Scientist: The target is a DUF1801 domain-containing protein from Shewanella: MKAELSPEIAERIKEYPPAARDRLKFLLVRITATALALGKESVTQALKWGEPSFVVSGGTPVRFGWNPSFPDSVFLYVHCSSRIIDTLREVTPGLTTLHGNRAIELPINLPWPESDIDTFLTLALDYHQRKHLPLLGL

The starting nanobody, numbered sequentially, is: QVQLQESGGGLVQAGGSLRLSCAASGTISSINFMGWYRQAPGKEREFVATILPRGITKYADSVKGRFTISRDNAKNTVYLQMNSLKPEDTAVYYCAVILPTDTYTRYWGQGTQVTVSS

The predicted pose of the binder on its target:
């Protein structure tokens, strides 16, 4: 399993600024490492509403968003019913900007809190085994 | 580079227990992802257990409730406590470490044999 963007995603993100493309590549490395750590065989890549989306068997999709209205931020999205964002509010102090029940806002040009990102990815990629547990099993 | 030193394998009767250890060393500042795999003769290597950040654990269905993974961050060492062992658990057990870098790499130990007699 390699941390390479699919041709479809690579073509789509040419419209993103270089910094946003770098953030997506960073995220994909973390997704791939987390998937391997969880014993997953592959990461499915797609575009959803024109945005990169990543999912593994037994997980819920993670979607990456950038738009020119918020040029200094990227957004990581999960399904609003997943309880992932509420769980992160309790356990990941480094993720300081969480929106509702579906989004993490992260700065495009500043370091991300790597351990907290990996926690988020673990919850998303292992979601269906965790979805009925208090704090998703944390 | 990362080096992995496994220990704790051996022969045990069914129903018995073993504790495997794997110490990681090398040019690393921290290891976020450590785990165990196993390979029985004539079969593919299979996932057993992993420990992720904040002590998050995941287990293969075949070992849930019997095996417990843990780690000592100060020693960069991961453990696998294996209880209620069955002959089907007989395999070479491999420690694995994953480094999420630009050229991310999974590192393997040499393996330790676990044999469970009936």
């Amino acid at each position: 399993m390699k941390a390479e963007l699919s041709p479809e995603i690579a073509e789509r993100i040419k419209e993103y600024p270089p910094a946003a493309r770098d953030r997506l590549k960073f995220l994909l490395v973390r997704i791939t490492a987390t998937a391997l750590a969880l014993g997953k065989e592959s990461v499915t890549q797609a575009l959803k509403w024109g945005e990169p989306s990543f999912v593994v068997s037994g997980g819920t999709p993670v979607r990456f968003g950038w738009n020119p209205s918020f040029p200094d931020s990227v957004f990581l999205y999960v399904h609003c019913s997943s309880r992932i964002i509420d769980t992160l509010r309790e356990v990941t102090p480094g993720l300081t900007t969480l929106h509702g029940n579906r989004a993490i806002e992260l700065p495009i040009n500043l370091p991300w809190p790597e351990s907290d990102i990996d926690t988020f990815l673990t919850l998303a990629l292992d979601y269906h085994q965790r979805k009925h547990l208090p704090l998703l099993g944390l | 580079q990362v080096q992995l030193q496994e220990s704790g394998g051996g022969l045990v009767q069914a129903g018995g227990s073993l504790r495997l250890s794997c110490a990681a060393s090398g040019t690393i500042s921290s290891i976020n992802f450590m785990g165990w795999y196993r390979q029985a003769p004539g079969k593919e290597r299979e996932f057993v257990a992993t420990i992720l950040p904040r002590g998050i654990t995941k287990y293969a269905d075949s070992v849930k409730g019997r095996f417990t993974i843990s780690r000592d961050n100060a020693k960069n060492t991961v453990y696998l406590q294996m209880n209620s062992l069955k002959p089907e658990d007989t395999a070479v057990y491999y420690c694995a470490v994953i480094l999420p870098t630009d050229t991310y790499t999974r590192y393997w130990g040499q393996g330790t044999q676990v044999t469970v007699s009936s």

Colleague: Every structure and effect here is a computer prediction, with no binding measurements behind it.

Scientist: What does F33R/T101L/Y104S do? Binder Phe33 rests on target Ala33, Thr34, Ala37 and Asp118, while Thr101 grazes target Val29. Tyr104 contacts the target's Ala3, Thr32 and Leu36 and hydrogen-bonds to its Met1 backbone.

Colleague: Predicted binding is much weaker, and no reliable pose emerges. Losing two aromatic rings probably strips away nonpolar contact, though no single swap can be blamed.

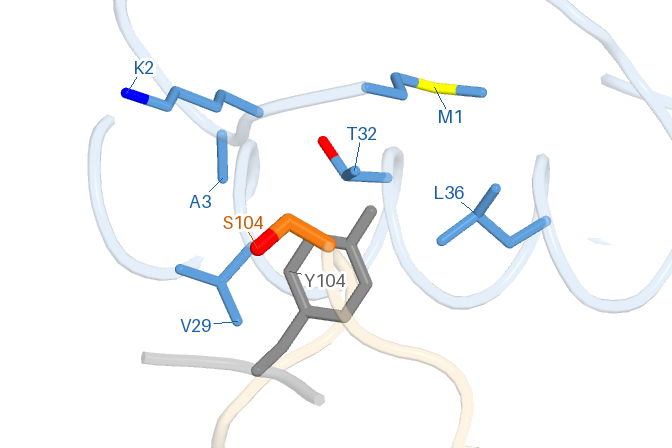
Y104S on the earlier pose near target Met1, Thr32 and Leu36, with old side chains gray, new ones orange and target residues blue. In every panel, a dashed line is a polar contact in that particular model; the text goes by what most predictions agree on, which may be fewer bonds.

Scientist: And N32L/P53I/R54H? Binder Asn32 hydrogen-bonds to target Asp118, and Pro53 has no lasting contact. Arg54 forms a salt bridge with target Asp116 and bonds to the Val91 backbone.

Colleague: It is predicted to be very harmful, with the placement again uncertain. Both aspartates may miss their polar partners.

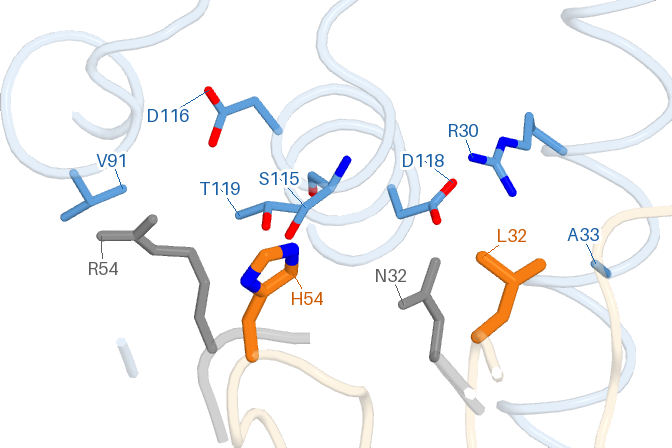
R54H and N32L on the earlier pose, near target Asp116 and Asp118.

Scientist: How about F33L/P53L/Y104W, replacing those same two aromatics and the proline?

Colleague: That design is far inferior by the score and lacks a dependable pose. The new residues are all hydrophobic, so shape may matter, or proline may support CDR2.

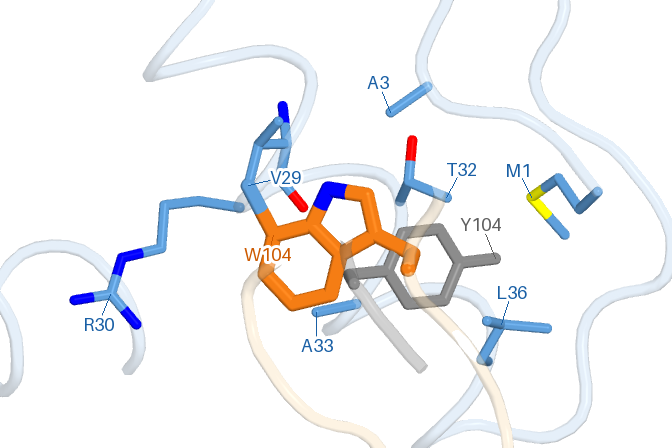
Y104W near target Val29, Thr32 and Leu36.

Scientist: In CDR2, Leu52 only brushes target Thr122. What about L52H?

Colleague: It is predicted to improve binding and becomes the current lead. His52 lies against target Ser115 and Asp118 and hydrogen-bonds to the aspartate. A polar ring seems to suit this patch, although Phe33 loses some contact.

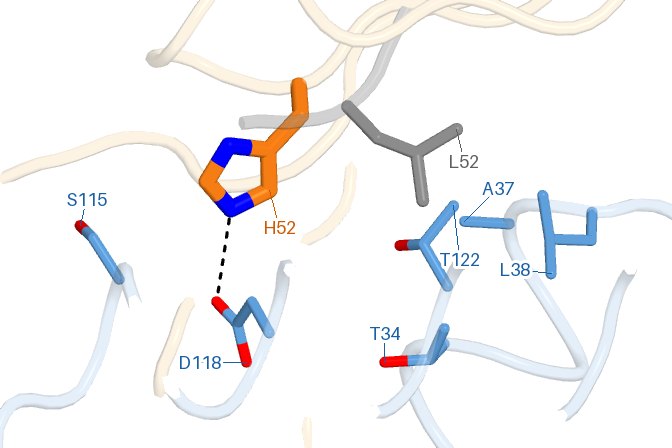
L52H near target Ser115, Asp118 and Thr122.

Scientist: Arg54 now touches target Ser115 and still pairs with Asp116. Does R54T work?

Colleague: It is predicted to bind far worse, without settling into a convincing pose. Threonine is uncharged and perhaps too short to offer substitute hydrogen bonds.

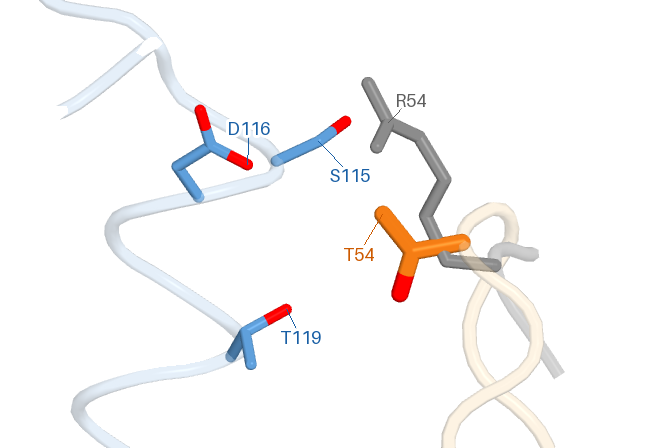
R54T near target Ser115, Asp116 and Thr119.

Scientist: What of I31V/Y104D/R106L? Binder Ile31 has no regular partner, and Arg106 skims target Leu36. Tyr104 now covers target Val29, Arg30 and Ala33, hydrogen-bonding to the arginine.

Colleague: Predicted binding is much stronger, so all three join the current lead. None of the new residues keeps a contact, but binder Pro100 gains one with target Arg30, and Thr105 with Leu36. CDR3 may sit better, though the contacts leave so large a gain unexplained.

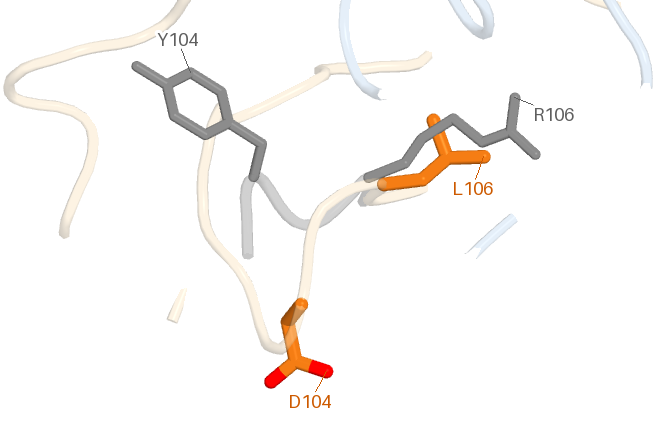
Y104D and R106L, with the old binder laid onto the new pose and no target residue close enough to draw.

Scientist: Binder Phe33 is left touching target Thr34 and Ala37. What happens with F33W?

Colleague: This swap is predicted to be helpful and is kept. Trp33 rests only on target Ala37. Its broader ring may cover that small side chain better, but the contacts alone don't show why.

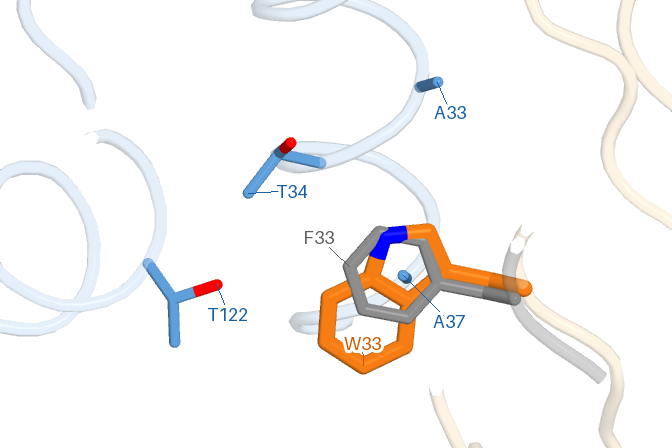
F33W near target Thr34 and Ala37.

Scientist: Then W33F/R54N/D104Y? Trp33 sits on that alanine, and Asp104 has no stable contact. Arg54 touches target Ser115, pairs with Asp116 and hydrogen-bonds to Thr119.

Colleague: By the score, it is greatly inferior. Phe33 touches target Ala33, Thr34 and Ala37, and Tyr104 reaches the target's N-terminus, Thr32 and Leu36. Asn54 keeps only the Thr119 bond. Losing tryptophan and the salt bridge may outweigh the added contacts.

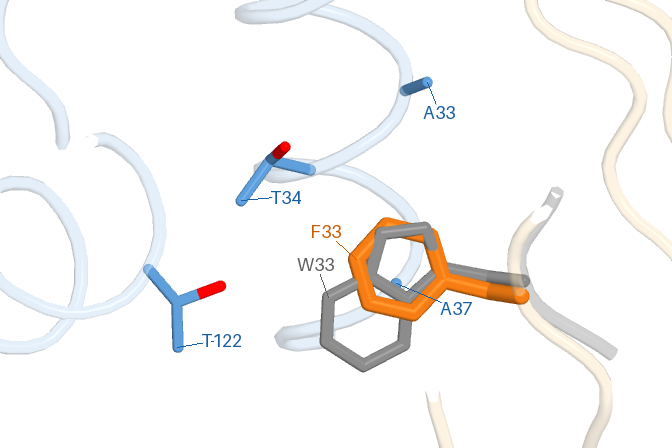
W33F near target Ala33, Thr34 and Ala37.

Scientist: Binder Thr50 touches target Ala37 and hydrogen-bonds to its backbone. Is T50I tolerated?

Colleague: It is predicted to impair binding severely. Isoleucine still touches the alanine but has no hydroxyl for the bond, and framework Phe47 loses target Leu38 and Gly39. That hydroxyl probably anchors the binder at the end of the target's helix.

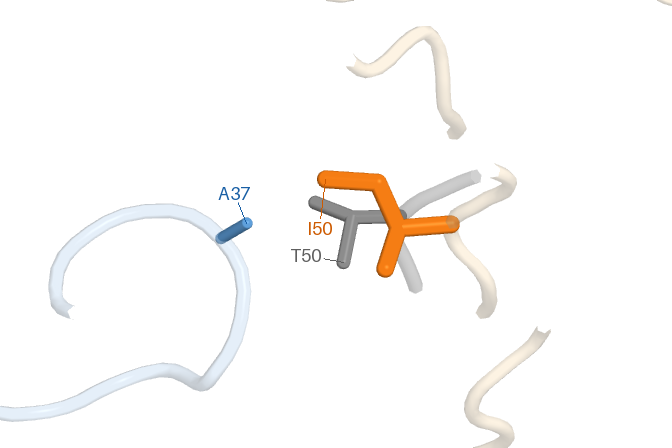
T50I beside target Ala37.

Scientist: In CDR3, Pro100 leans on target Arg30. What does P100F give?

Colleague: It is predicted to be harmless, with no real gain, so the current lead stays. Phenylalanine touches target Ala33 as well as Arg30, suggesting room for a larger residue.

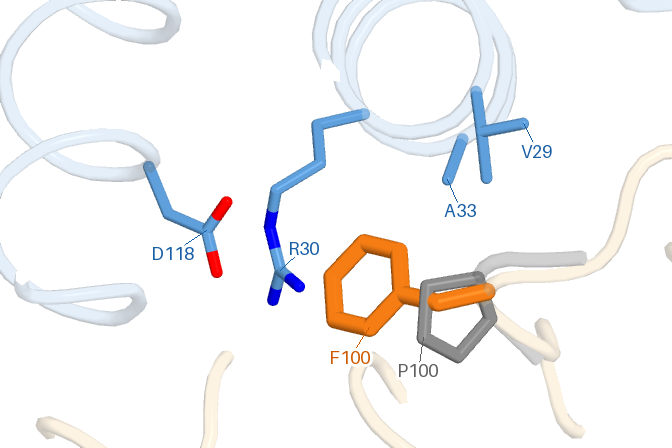
P100F near target Arg30 and Ala33.

Scientist: And N32A/H52Q/T57I? Binder Asn32 and His52 both hydrogen-bond to target Asp118, while Thr57 barely reaches target Arg130.

Colleague: Predicted binding is far weaker. Ala32 and Ile57 hold no contacts, and Gln52 bonds to target Thr122 instead. Abandoning both bonds to Asp118 is a plausible cause.

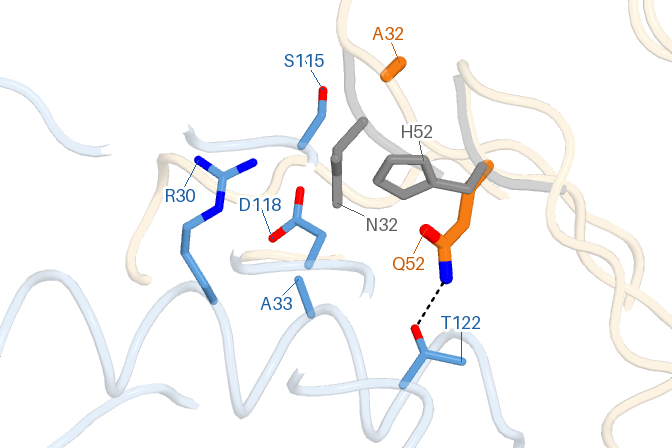
H52Q and N32A near target Asp118 and Thr122.

Scientist: Binder Asp102 only grazes target Val29. Does D102S matter?

Colleague: Predicted binding is essentially unchanged, and the swap is not kept. Serine grazes the same valine, so charge seems unimportant at this peripheral position.

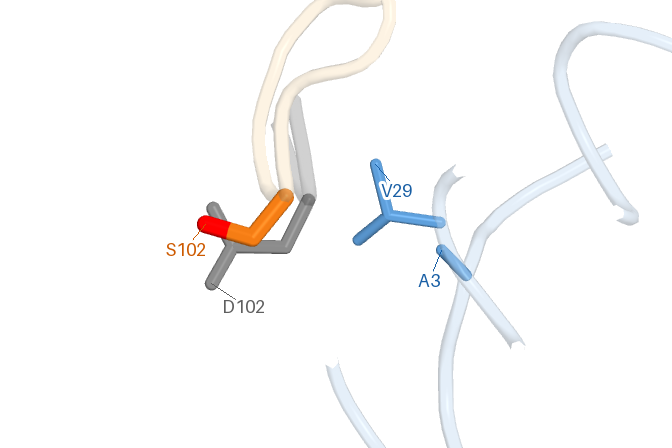
D102S near target Ala3 and Val29.

Scientist: What about H52L/R54N/P100I? That replaces the binder's histidine on target Ser115 and Asp118, its arginine on Asp116 and its proline on Arg30.

Colleague: The design is predicted to bind much worse. Asn54 hydrogen-bonds to target Ser115 and Thr119, and Ile100 touches Arg30. Leu52 meets Asp118 without bonding to it, a likely contributor given the earlier result with L52H alone.

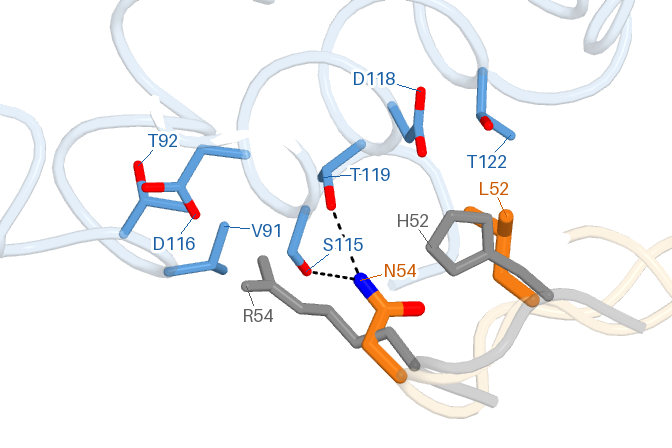
R54N and H52L near target Ser115, Asp116, Asp118 and Thr119.

Scientist: Binder Lys58 lies on target Leu38, forms a salt bridge with Asp126 and hydrogen-bonds to Gln129. How does K58R fare?

Colleague: It is inferior by the score. Arginine keeps the leucine contact and salt bridge, but loses Gln129 and comes near target Lys40, another positive charge. Lysine's smaller tip probably fits better.

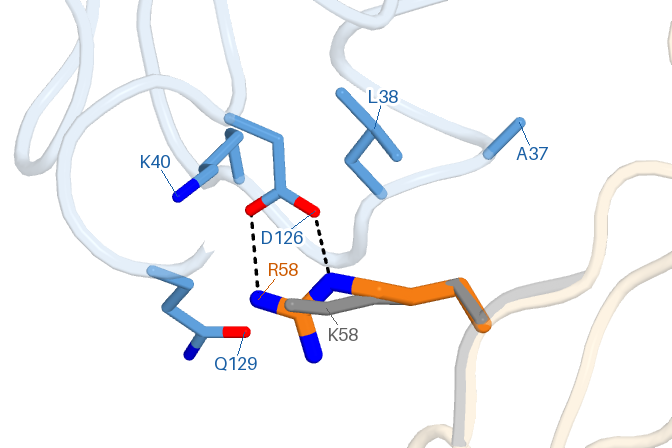
K58R near target Lys40, Asp126 and Gln129.

Scientist: And R54N/P100I/D104F? Again, Arg54 pairs with target Asp116, Pro100 touches target Arg30, and Asp104 has no steady partner.

Colleague: This combination is predicted to bind better and becomes the current lead. Asn54 bonds to target Ser115 and Thr119, Ile100 touches Arg30 and Ala33, and Phe104 spreads over Ala3, Val29, Thr32, Ala33 and Leu36. The salt bridge is evidently dispensable here. Compared with H52L/R54N/P100I, this design retains histidine and adds phenylalanine, and either or both could explain the difference.

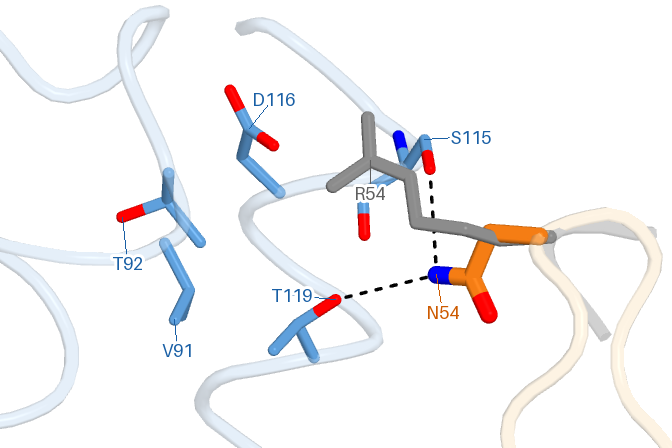
R54N near target Ser115, Asp116 and Thr119.

Scientist: Binder Ile98 nestles against target Ala33, Leu36 and Ala37. What does I98S do?

Colleague: It is predicted to be harmful. Serine loses those contacts, and Phe104 slips off target Ala3 and Val29. Isoleucine probably fills a nonpolar space and supports the neighboring ring.

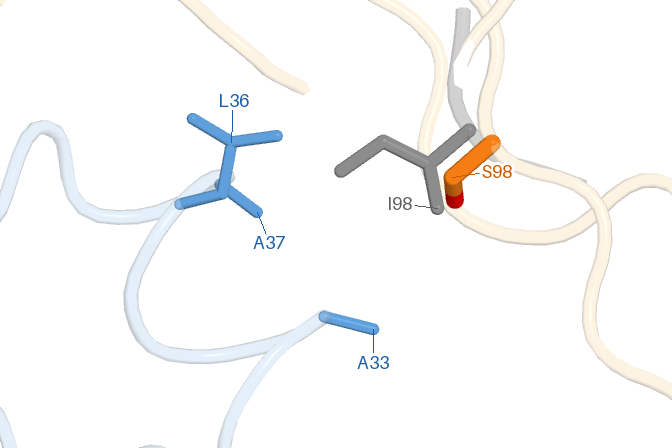
I98S near target Ala33, Leu36 and Ala37.

Scientist: Which design is best overall?

Colleague: The one carrying I31V/F33W/L52H/R54N/P100I/Y104F/R106L relative to the start. It has a confidently modelled interface and is predicted to bind far better: QVQLQESGGGLVQAGGSLRLSCAASGTISSVNWMGWYRQAPGKEREFVATIHPNGITKYADSVKGRFTISRDNAKNTVYLQMNSLKPEDTAVYYCAVILITDTFTLYWGQGTQVTVSS

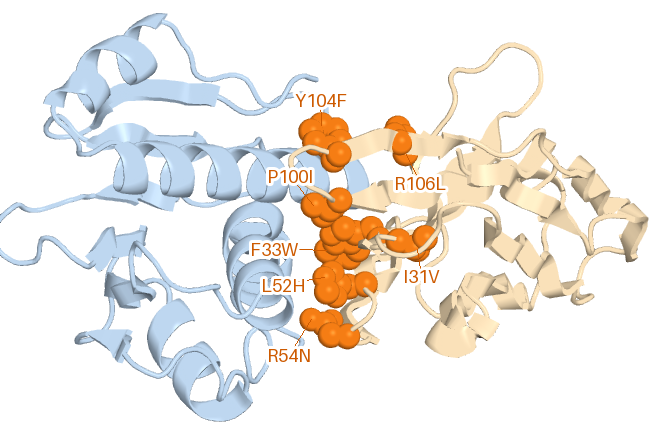
The final complex, with the target pale blue, the binder pale orange and changed side chains as orange spheres.

Scientist: So what does this target want from a binder?

Colleague: The predictions favor nonpolar cover for the target helix from Val29 to Ala37, supplied by binder Trp33 and Ile98, with Ile100 and Phe104 alongside. Hydrogen bonds hold the helix's end, from binder Tyr37 and Thr50 to the backbone of target Leu36 and Ala37.

On the more polar helix, they favor hydrogen-bond donors: binder Asn32 and His52 for target Asp118, and Asn54 for Ser115 and Thr119, though arginine also serves at 54. Binder Lys58 complements target Asp126.

In the binder, they disfavor removing the hydroxyl at 50, giving up the bonds to target Asp118, threonine at 54, arginine at 58 and serine at 98. Positions 100 and 102 look more forgiving, and extra contacts alone do not guarantee stronger predicted binding.